Mutating a nanobody against a probable glycine cleavage system H protein

The target is a probable glycine cleavage system H protein from Candidatus Bathyarchaeota archaeon: MSEKYILREGFYYIPDHTWVEVLPDGTVRVGITDYAQKMLKTVRRVRLENVGTEVSQYEPFGVIESTKATSDLIAPVSGIIKQVNERVLKQPSLVNVDPYGAGWLVIIQPTKWDEEKDELLTAEEYSQYQQ

The starting nanobody, numbered sequentially rather than by an antibody scheme, is: DVQLVESGGGLVQPGGSLRLSCAYSGSTSGVTIVDWYRQAPGKERELVAGIVFPRYTGADSTNYADSVKGRFTISRDSAKNTVYLQMNSLKPEDTAVYYCNADGLGPAYYGVYWGQGTQVTVSS

A model of the two together, with the target as the first chain:
Amino acid sequence: MSEKYILREGFYYIPDHTWVEVLPDGTVRVGITDYAQKMLKTVRRVRLENVGTEVSQYEPFGVIESTKATSDLIAPVSGIIKQVNERVLKQPSLVNVDPYGAGWLVIIQPTKWDEEKDELLTAEEYSQYQQ
Amino acid sequence: DVQLVESGGGLVQPGGSLRLSCAYSGSTSGVTIVDWYRQAPGKERELVAGIVFPRYTGADSTNYADSVKGRFTISRDSAKNTVYLQMNSLKPEDTAVYYCNADGLGPAYYGVYWGQGTQVTVSS
């Protein structure tokens, strides 16, 4: 029996299961999808690169540890981390409870947005990467 | 911005009950988490209970510090933008200033907002 996974219309995604919410100031908020958090099961720990760190598209910006696995958190765009979610560091289960809201992970200031934005997937396109 | 006002604190005997209220106002549509913290004299502020309002479908999710599980209950009235902390079987070690705290994910901003606090004193 196939499982339904929640997606946010108006967000963008990469196949590595991170989502992108474009904010009015041009920064992006980033987290993992409902599919990813369900596949991971109970999240036990989140480790994130520090504010000020430069990351490249498709490279790790952190690590997530769950009862099932430890996985890299993959940056959906190149940029500079401007903010990290301190509450998720103290309460990792927020990733399970509200992956698109309180479970957000980082805010990135993109450095290559014009060339990278066309590689991002819509919710409909990303749904093809769910099993 | 979100403004938070706590109320309901006071002096109560051991074993008694109090109900704290946290009314939040302002840019409230983005509020995703409301927590109760407490700070006793000479101690660091500690999380007591939290309630998460999922942005999509799903029921509210609550969490509690081990020291209050089974005695305290967090709840909300979304129509009134108010979160409650029902505190039963109060003990002297529950004496503290209680603060509510809100996490707001407005369309443009992330913010963490605090109230002014309300004193709870458990003493015979």
């Amino acid at each position: 029996m196939s499982e339904k996974y929640i997606l946010r219309e108006g967000f963008y995604y990469i196949p590595d299961h991170t989502w992108v919410e474009v904010l009015p100031d041009g920064t992006v908020r980033v987290g993992i999808t409902d599919y990813a958090q369900k596949m991971l099961k109970t999240v036990r720990r989140v480790r994130l690169e520090n504010v000020g760190t430069e990351v490249s598209q498709y490279e790790p910006f952190g690590v997530i540890e769950s009862t099932k696995a430890t996985s890299d958190l993959i940056a959906p765009v190149s940029g500079i981390i401007k903010q990290v979610n301190e509450r998720v560091l103290k309460q990792p289960s927020l990733v399970n409870v509200d992956p698109y809201g309180a479970g957000w992970l980082v805010i990135i200031q993109p450095t290559k947005w014009d060339e990278e934005k066309d590689e991002l997937l819509t919710a409909e396109e990303y749904s093809q990467y769910q099993q | 911005d979100v403004q938070l006002v706590e109320s309901g604190g006071g002096l109560v005997q051991p074993g008694g009950s109090l109900r704290l209220s946290c009314a939040y106002s302002g840019s409230t549509s983005g509020v995703t988490i409301v927590d109760w913290y407490r700070q006793a004299p000479g101690k660091e502020r500690e999380l007591v209970a939290g309630i998460v309002f999922p942005r999509y479908t799903g029921a509210d999710s609550t969490n509690y510090a081990d020291s209050v599980k089974g005695r305290f209950t967090i709840s909300r009235d979304s129509a009134k933008n108010t979160v409650y902390l029902q505190m039963n079987s109060l003990k002297p070690e529950d004496t503290a200033v209680y603060y509510c705290n809100a996490d707001g994910l407005g369309p443009a901003y992330y913010g963490v907002y605090w109230g002014q606090g309300t004193q709870v004193t458990v003493s015979s």

Every structure here is a computed model, and every binding outcome is a prediction rather than a measurement.

The first variant combines P54I in CDR2 with L105D in CDR3. As far as binding goes, the pair is predicted to be highly detrimental, and no reliable pose emerges. The binder's P54 only grazed target V97 and D98, but its L105 rested against target R29, G101 and W104. Burying a charge in place of that leucine is a plausible cost.

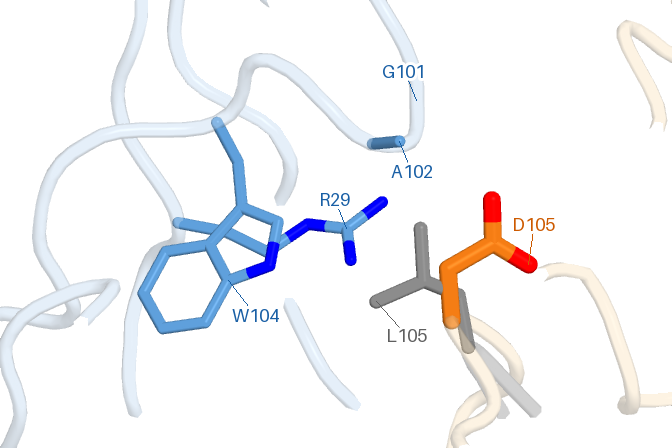
L105D near target R29, G101 and W104, with the old side chain gray, the new one orange and target residues blue. Dashes in these pictures mark polar contacts in a single prediction; some don't hold up in repeat predictions, and the text doesn't count them.

Next come R55H in CDR2 and V112T in CDR3. As long as both are included, the binder is expected to underperform the current lead, with its placement uncertain. Binder V112 had no stable contact. R55, despite lying near the target's positive R8, made a backbone-mediated hydrogen bond to target D98, which histidine may fail to support.

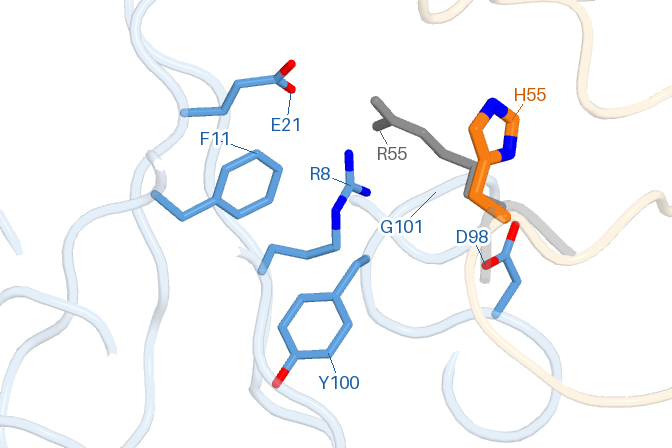
R55H near target R8, E21 and D98.

The next variant pairs G50W with P54I, both in CDR2. With these mutations, predicted affinity rises sharply. Tryptophan brushes target R87 and Q91, which glycine did not reach, and isoleucine settles against target V97 and D98, although binder S61 leaves V97. Added nonpolar surface probably helps, but neither mutation can be credited alone. This variant becomes the current lead.

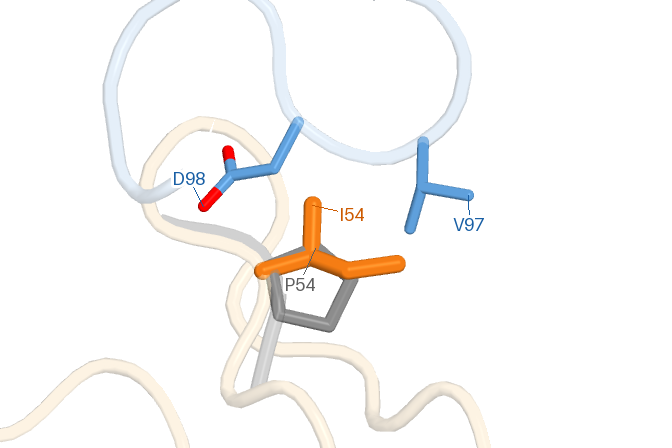
P54I beside target V97 and D98.

Reversing one of these with W50G while adding P107S in CDR3 is predicted to be detrimental. Serine gains a backbone hydrogen bond with target Q83, but the light contacts of position 50 disappear and binder V52 comes away from target V97. The new bond apparently does not make up for the lost packing.

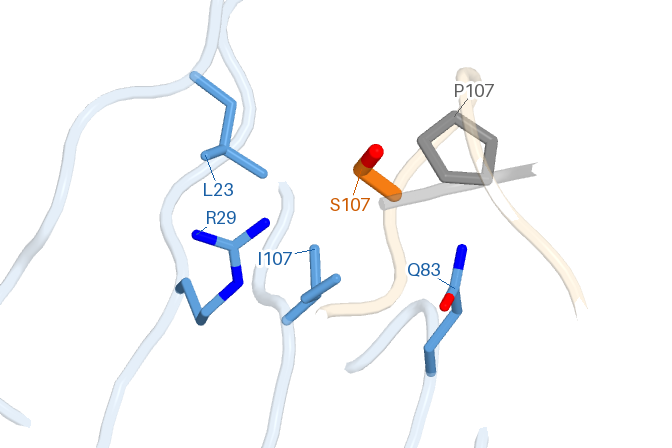
P107S near target R29 and Q83, with the old binder laid onto the new pose.

With F53H in CDR2 and L105Q both included, the binder is expected to fall far behind the current lead, and it cannot be placed reliably. Binder F53 only skimmed target D98, whereas L105 packed against target R29 and G101. Glutamine is uncharged, so the difficulty at 105 may extend to polar side chains generally.

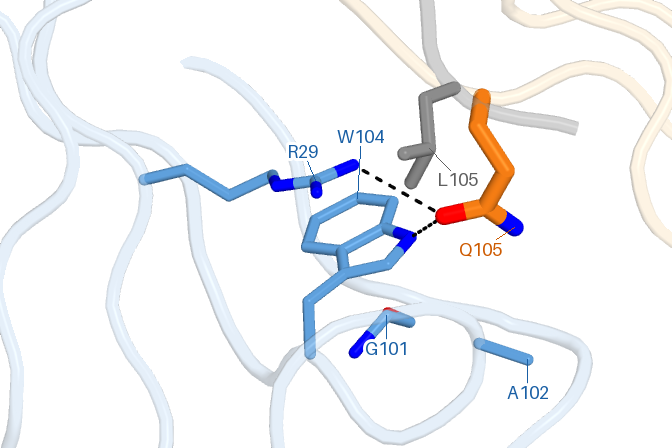
L105Q near target R29, G101 and W104.

With I33V in CDR1 and Y56L in CDR2, modelled affinity falls steeply. Binder I33 spanned target R87, L94 and A102, while valine reaches only R87. Likewise, binder Y56 covered target I6, P99 and Y100, while leucine keeps only I6. Both replacements are hydrophobic, which suggests that size and shape matter too.

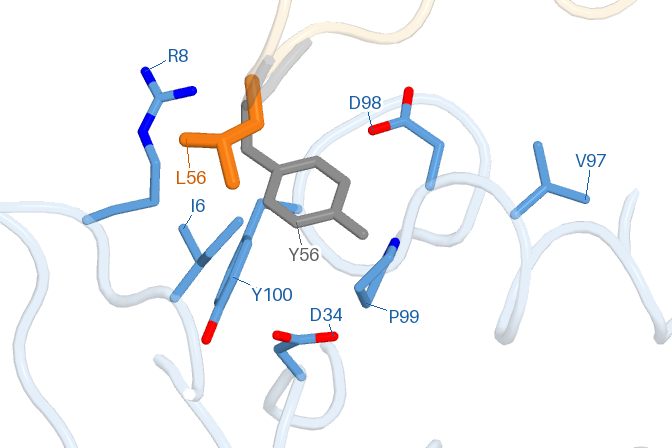
Y56L near target I6, P99 and Y100.

For binding, the combination of R55D and Y56R is predicted to be very harmful, leaving no dependable pose. In the current lead, R55 forms a salt bridge with target E21 and hydrogen bonds involving D98 and the Y100 backbone. Aspartate would bring negative charge toward E21 and D98, while arginine at 56 removes an aromatic ring and adds positive charge near target R8.

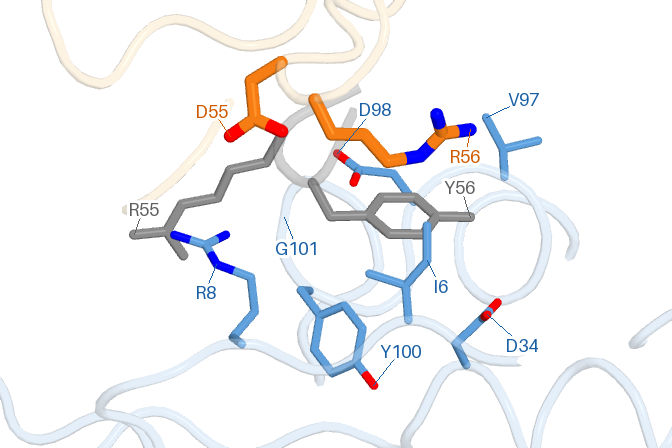
R55D and Y56R near target R8, D98 and Y100, with the variant laid onto the earlier pose.

As long as it carries D35Q in CDR1 and Y56W, the binder is expected to trail the current lead badly, and its pose is unresolved. Neutral glutamine cannot reproduce the salt bridge between binder D35 and target R87. Tryptophan may also be too bulky for the tyrosine's place, though the two effects cannot be separated.

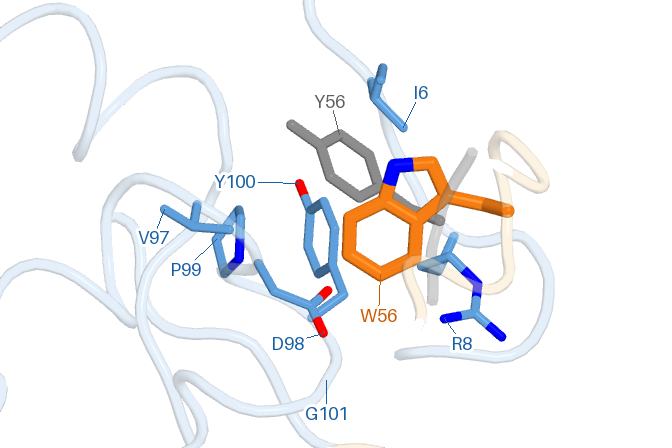
Y56W near target I6, P99 and Y100.

With I33N and F53V, predicted affinity drops sharply and no convincing complex forms. Asparagine puts a polar amide where isoleucine met target L94, A102 and R87, a likely mismatch for that largely nonpolar patch. Valine removes a binder ring that had little contact with the target.

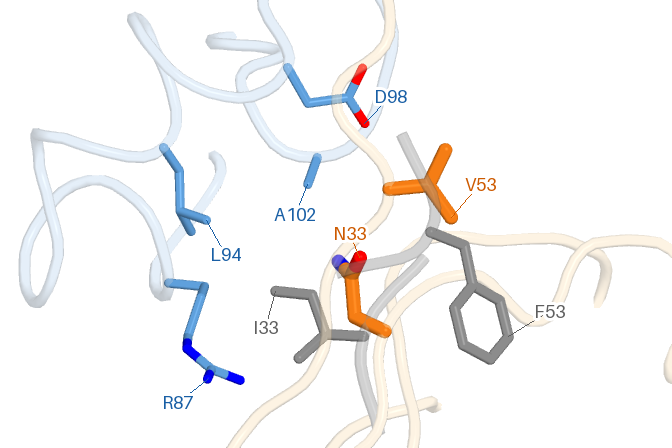
I33N and F53V near target R87, L94, D98 and A102, with the variant laid onto the earlier pose.

At the same positions, I33G with F53S is predicted to be strongly detrimental, again without a trustworthy pose. Glycine leaves no side chain to cover target L94 and A102. Binder F53 might help shape CDR2, so position 33 need not account for the whole loss.

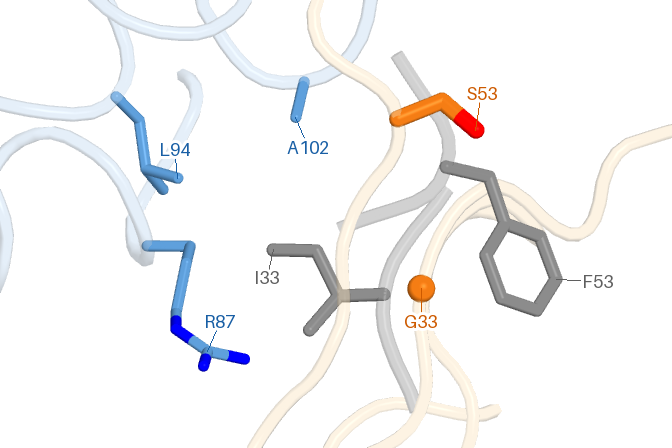
I33G and F53S near target R87, L94 and A102, with the variant laid onto the earlier pose.

When Y56Q and L105D are included, the binder is expected to underperform by a wide margin. Glutamine retains the tyrosine's three neighbors, but aspartate trades the leucine's packing for a backbone hydrogen bond with target R29. Binder R55 also loses its links to target E21 and D98, and binder T32 leaves target A102, so the disruption appears to spread.

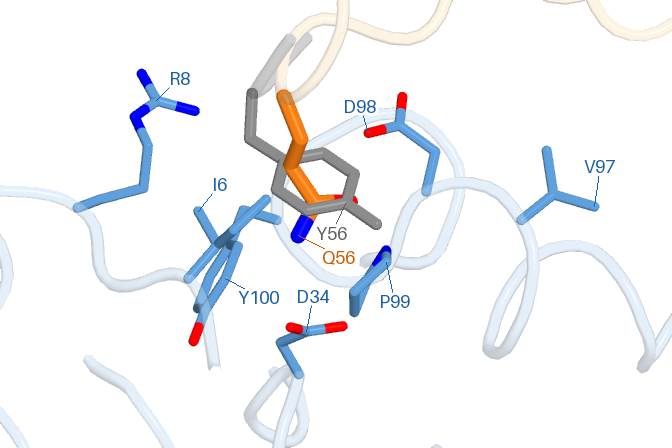
Y56Q near target I6, P99 and Y100.

With I33Q and Y56V, computed affinity falls a long way and the binder has no well-defined position. Glutamine brings polarity to the patch around target L94, and valine is probably too short to replace a ring against target P99 and Y100.

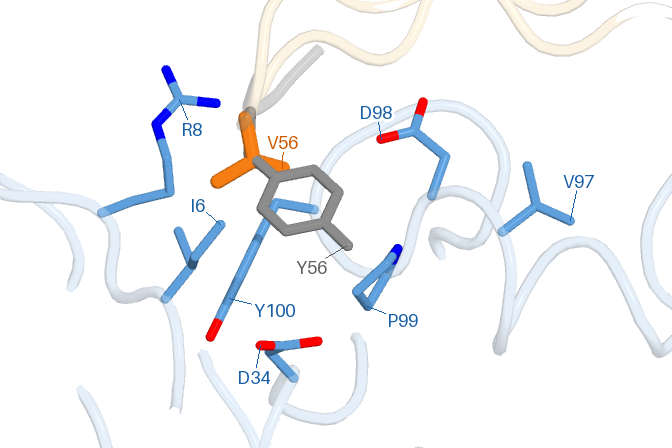
Y56V near target I6, P99 and Y100, with the variant laid onto the earlier pose.

On its own, D35G is predicted to be highly detrimental to binding. The salt bridge to target R87 vanishes and the pose shifts. Binder L47, W50 and V52 gain packing on target Q91, L94 and D98, respectively, but R55 loses its bridge to target E21 and T32 its contact with target A102. This single mutation suggests that the aspartate holds the whole binder in register.

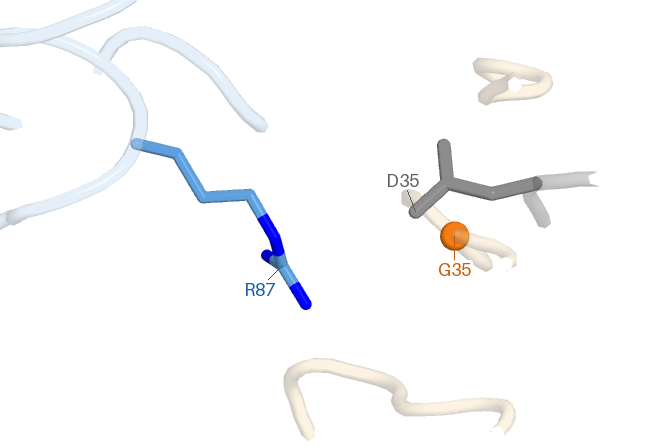
D35G beside target R87.

Carrying F53K and the CDR3 mutation D103E, the binder is expected to lag behind the current lead. Lysine grazes target D98 as phenylalanine did, and glutamate preserves the aspartate's salt bridge to target R87 while adding packing there. However, binder T32 and V52 lose target A102 and V97. Keeping a charge pair apparently does not guarantee the fit around it.

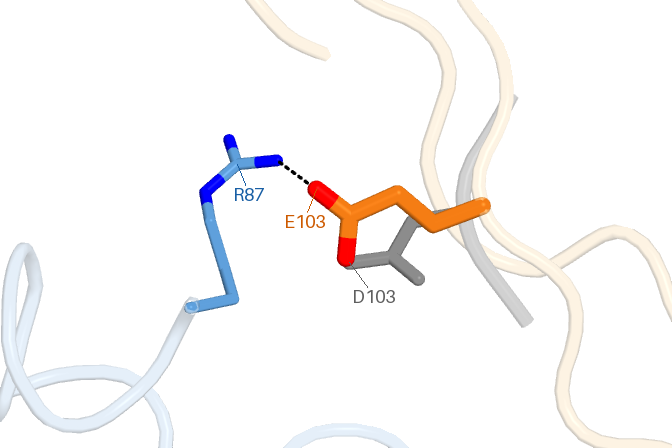
D103E beside target R87.

With Y56F alone, predicted affinity rises. Without its hydroxyl, the ring moves from target I6 and P99 to R8 and F11, while keeping Y100. Binder R55 also no longer sits near the like charge of target R8. Both the aromatic environment and the reduced repulsion could contribute. This variant becomes the current lead.

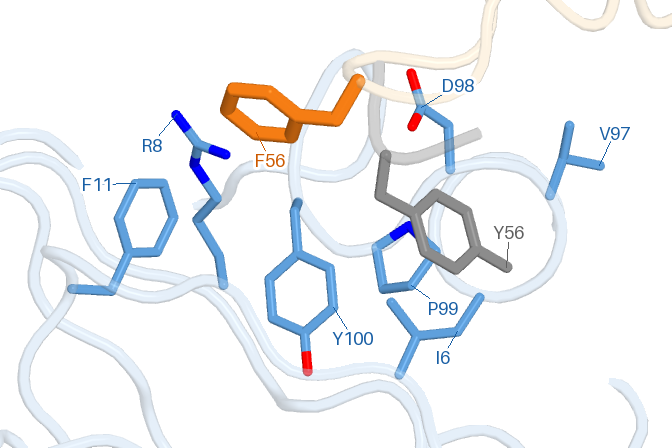
Y56F near target R8, F11 and Y100.

As far as binding goes, I54V together with the reversal F56Y is predicted to be unfavorable. Valine keeps target D98 but loses V97, and tyrosine returns to target I6, P99 and Y100. The result agrees with a preference for phenylalanine, though it leaves the cost of shortening position 54 unknown.

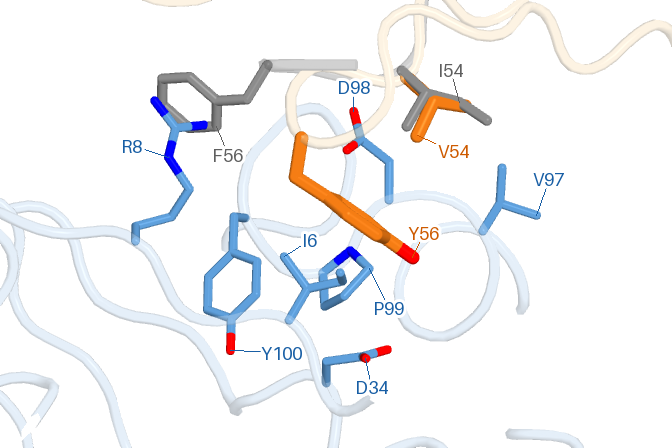
F56Y and I54V near target I6, V97, D98 and Y100.

With G104Q and A108G included in CDR3, the binder is expected to outbind the current lead. Glutamine gives up the glycine's faint contact with target W104, while the new G108 comes lightly against target L23, D25, T27 and I107. Binder L105 gains packing on target G101, P107 meets target P24, and G106 makes a backbone hydrogen bond with target R29, although Y110 loses packing on target Q83. Moving the glycine probably lets the loop lie differently. The pair is carried forward as the current lead.

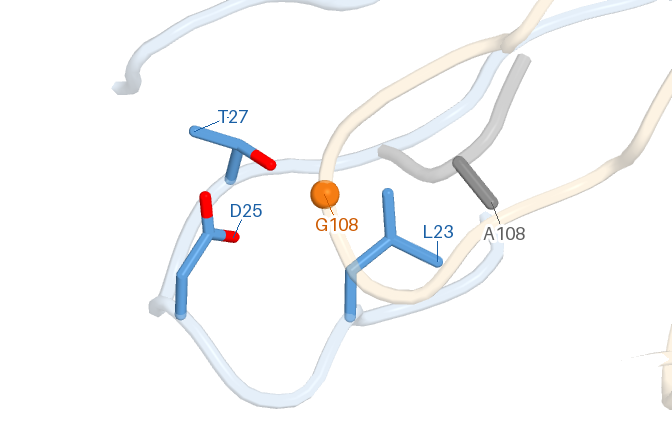
A108G near target L23, D25 and T27, with the old binder laid onto the new pose.

With N101Y in CDR3, modelled affinity falls. Tyrosine just brushes target R87, as asparagine did, while binder Y109 loses a backbone hydrogen bond with target R29. The extra bulk seems to disturb the loop without adding useful contact.

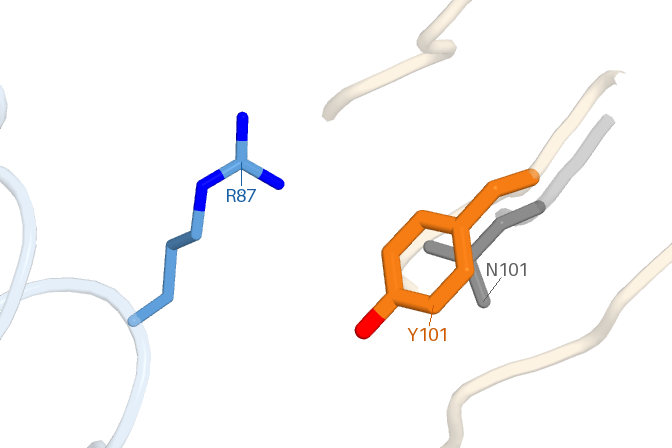
N101Y beside target R87.

The best design overall carries G50W, P54I, Y56F, G104Q and A108G. It has a confidently modelled interface and is predicted to bind far better than the start: DVQLVESGGGLVQPGGSLRLSCAYSGSTSGVTIVDWYRQAPGKERELVAWIVFIRFTGADSTNYADSVKGRFTISRDSAKNTVYLQMNSLKPEDTAVYYCNADQLGPGYYGVYWGQGTQVTVSS

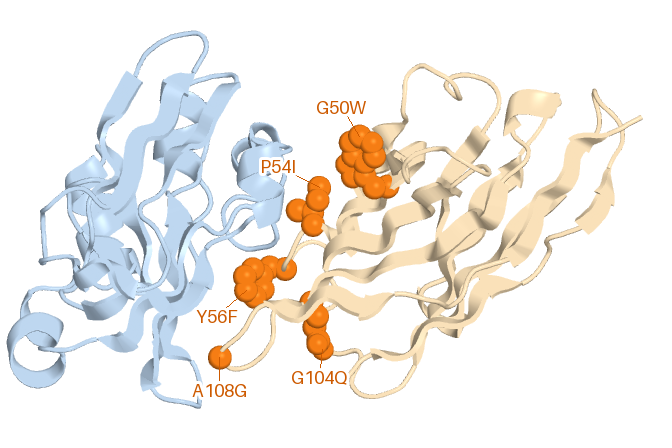
The final complex, with the target pale blue, the binder pale orange and side chains that differ from the start as orange spheres.

The predictions favor a binder that pairs charges precisely and packs nonpolar side chains around them. Target R87 takes salt bridges from binder D35 and D103, with the clearest evidence for D35, while target E21 pairs with binder R55. Isoleucine at binder position 33 covers target L94 and A102, V52 and I54 cover target V97 and D98, and W50 reaches target Q91. At 56, phenylalanine is preferred to tyrosine, lying against target R8, F11 and Y100. In CDR3, L105 packs on target R29, G101 and W104, supported by Y110 and by backbone hydrogen bonds with R29, and the loop does better with Q104 and G108 together.

The predictions argue against removing the charge at binder position 35 or adding a large ring at 101. They also disfavor smaller or polar residues at 33, polar ones at 105, replacing F53 or R55, and nonaromatic or oversized residues at 56, though these warnings rest on paired mutations and are less certain.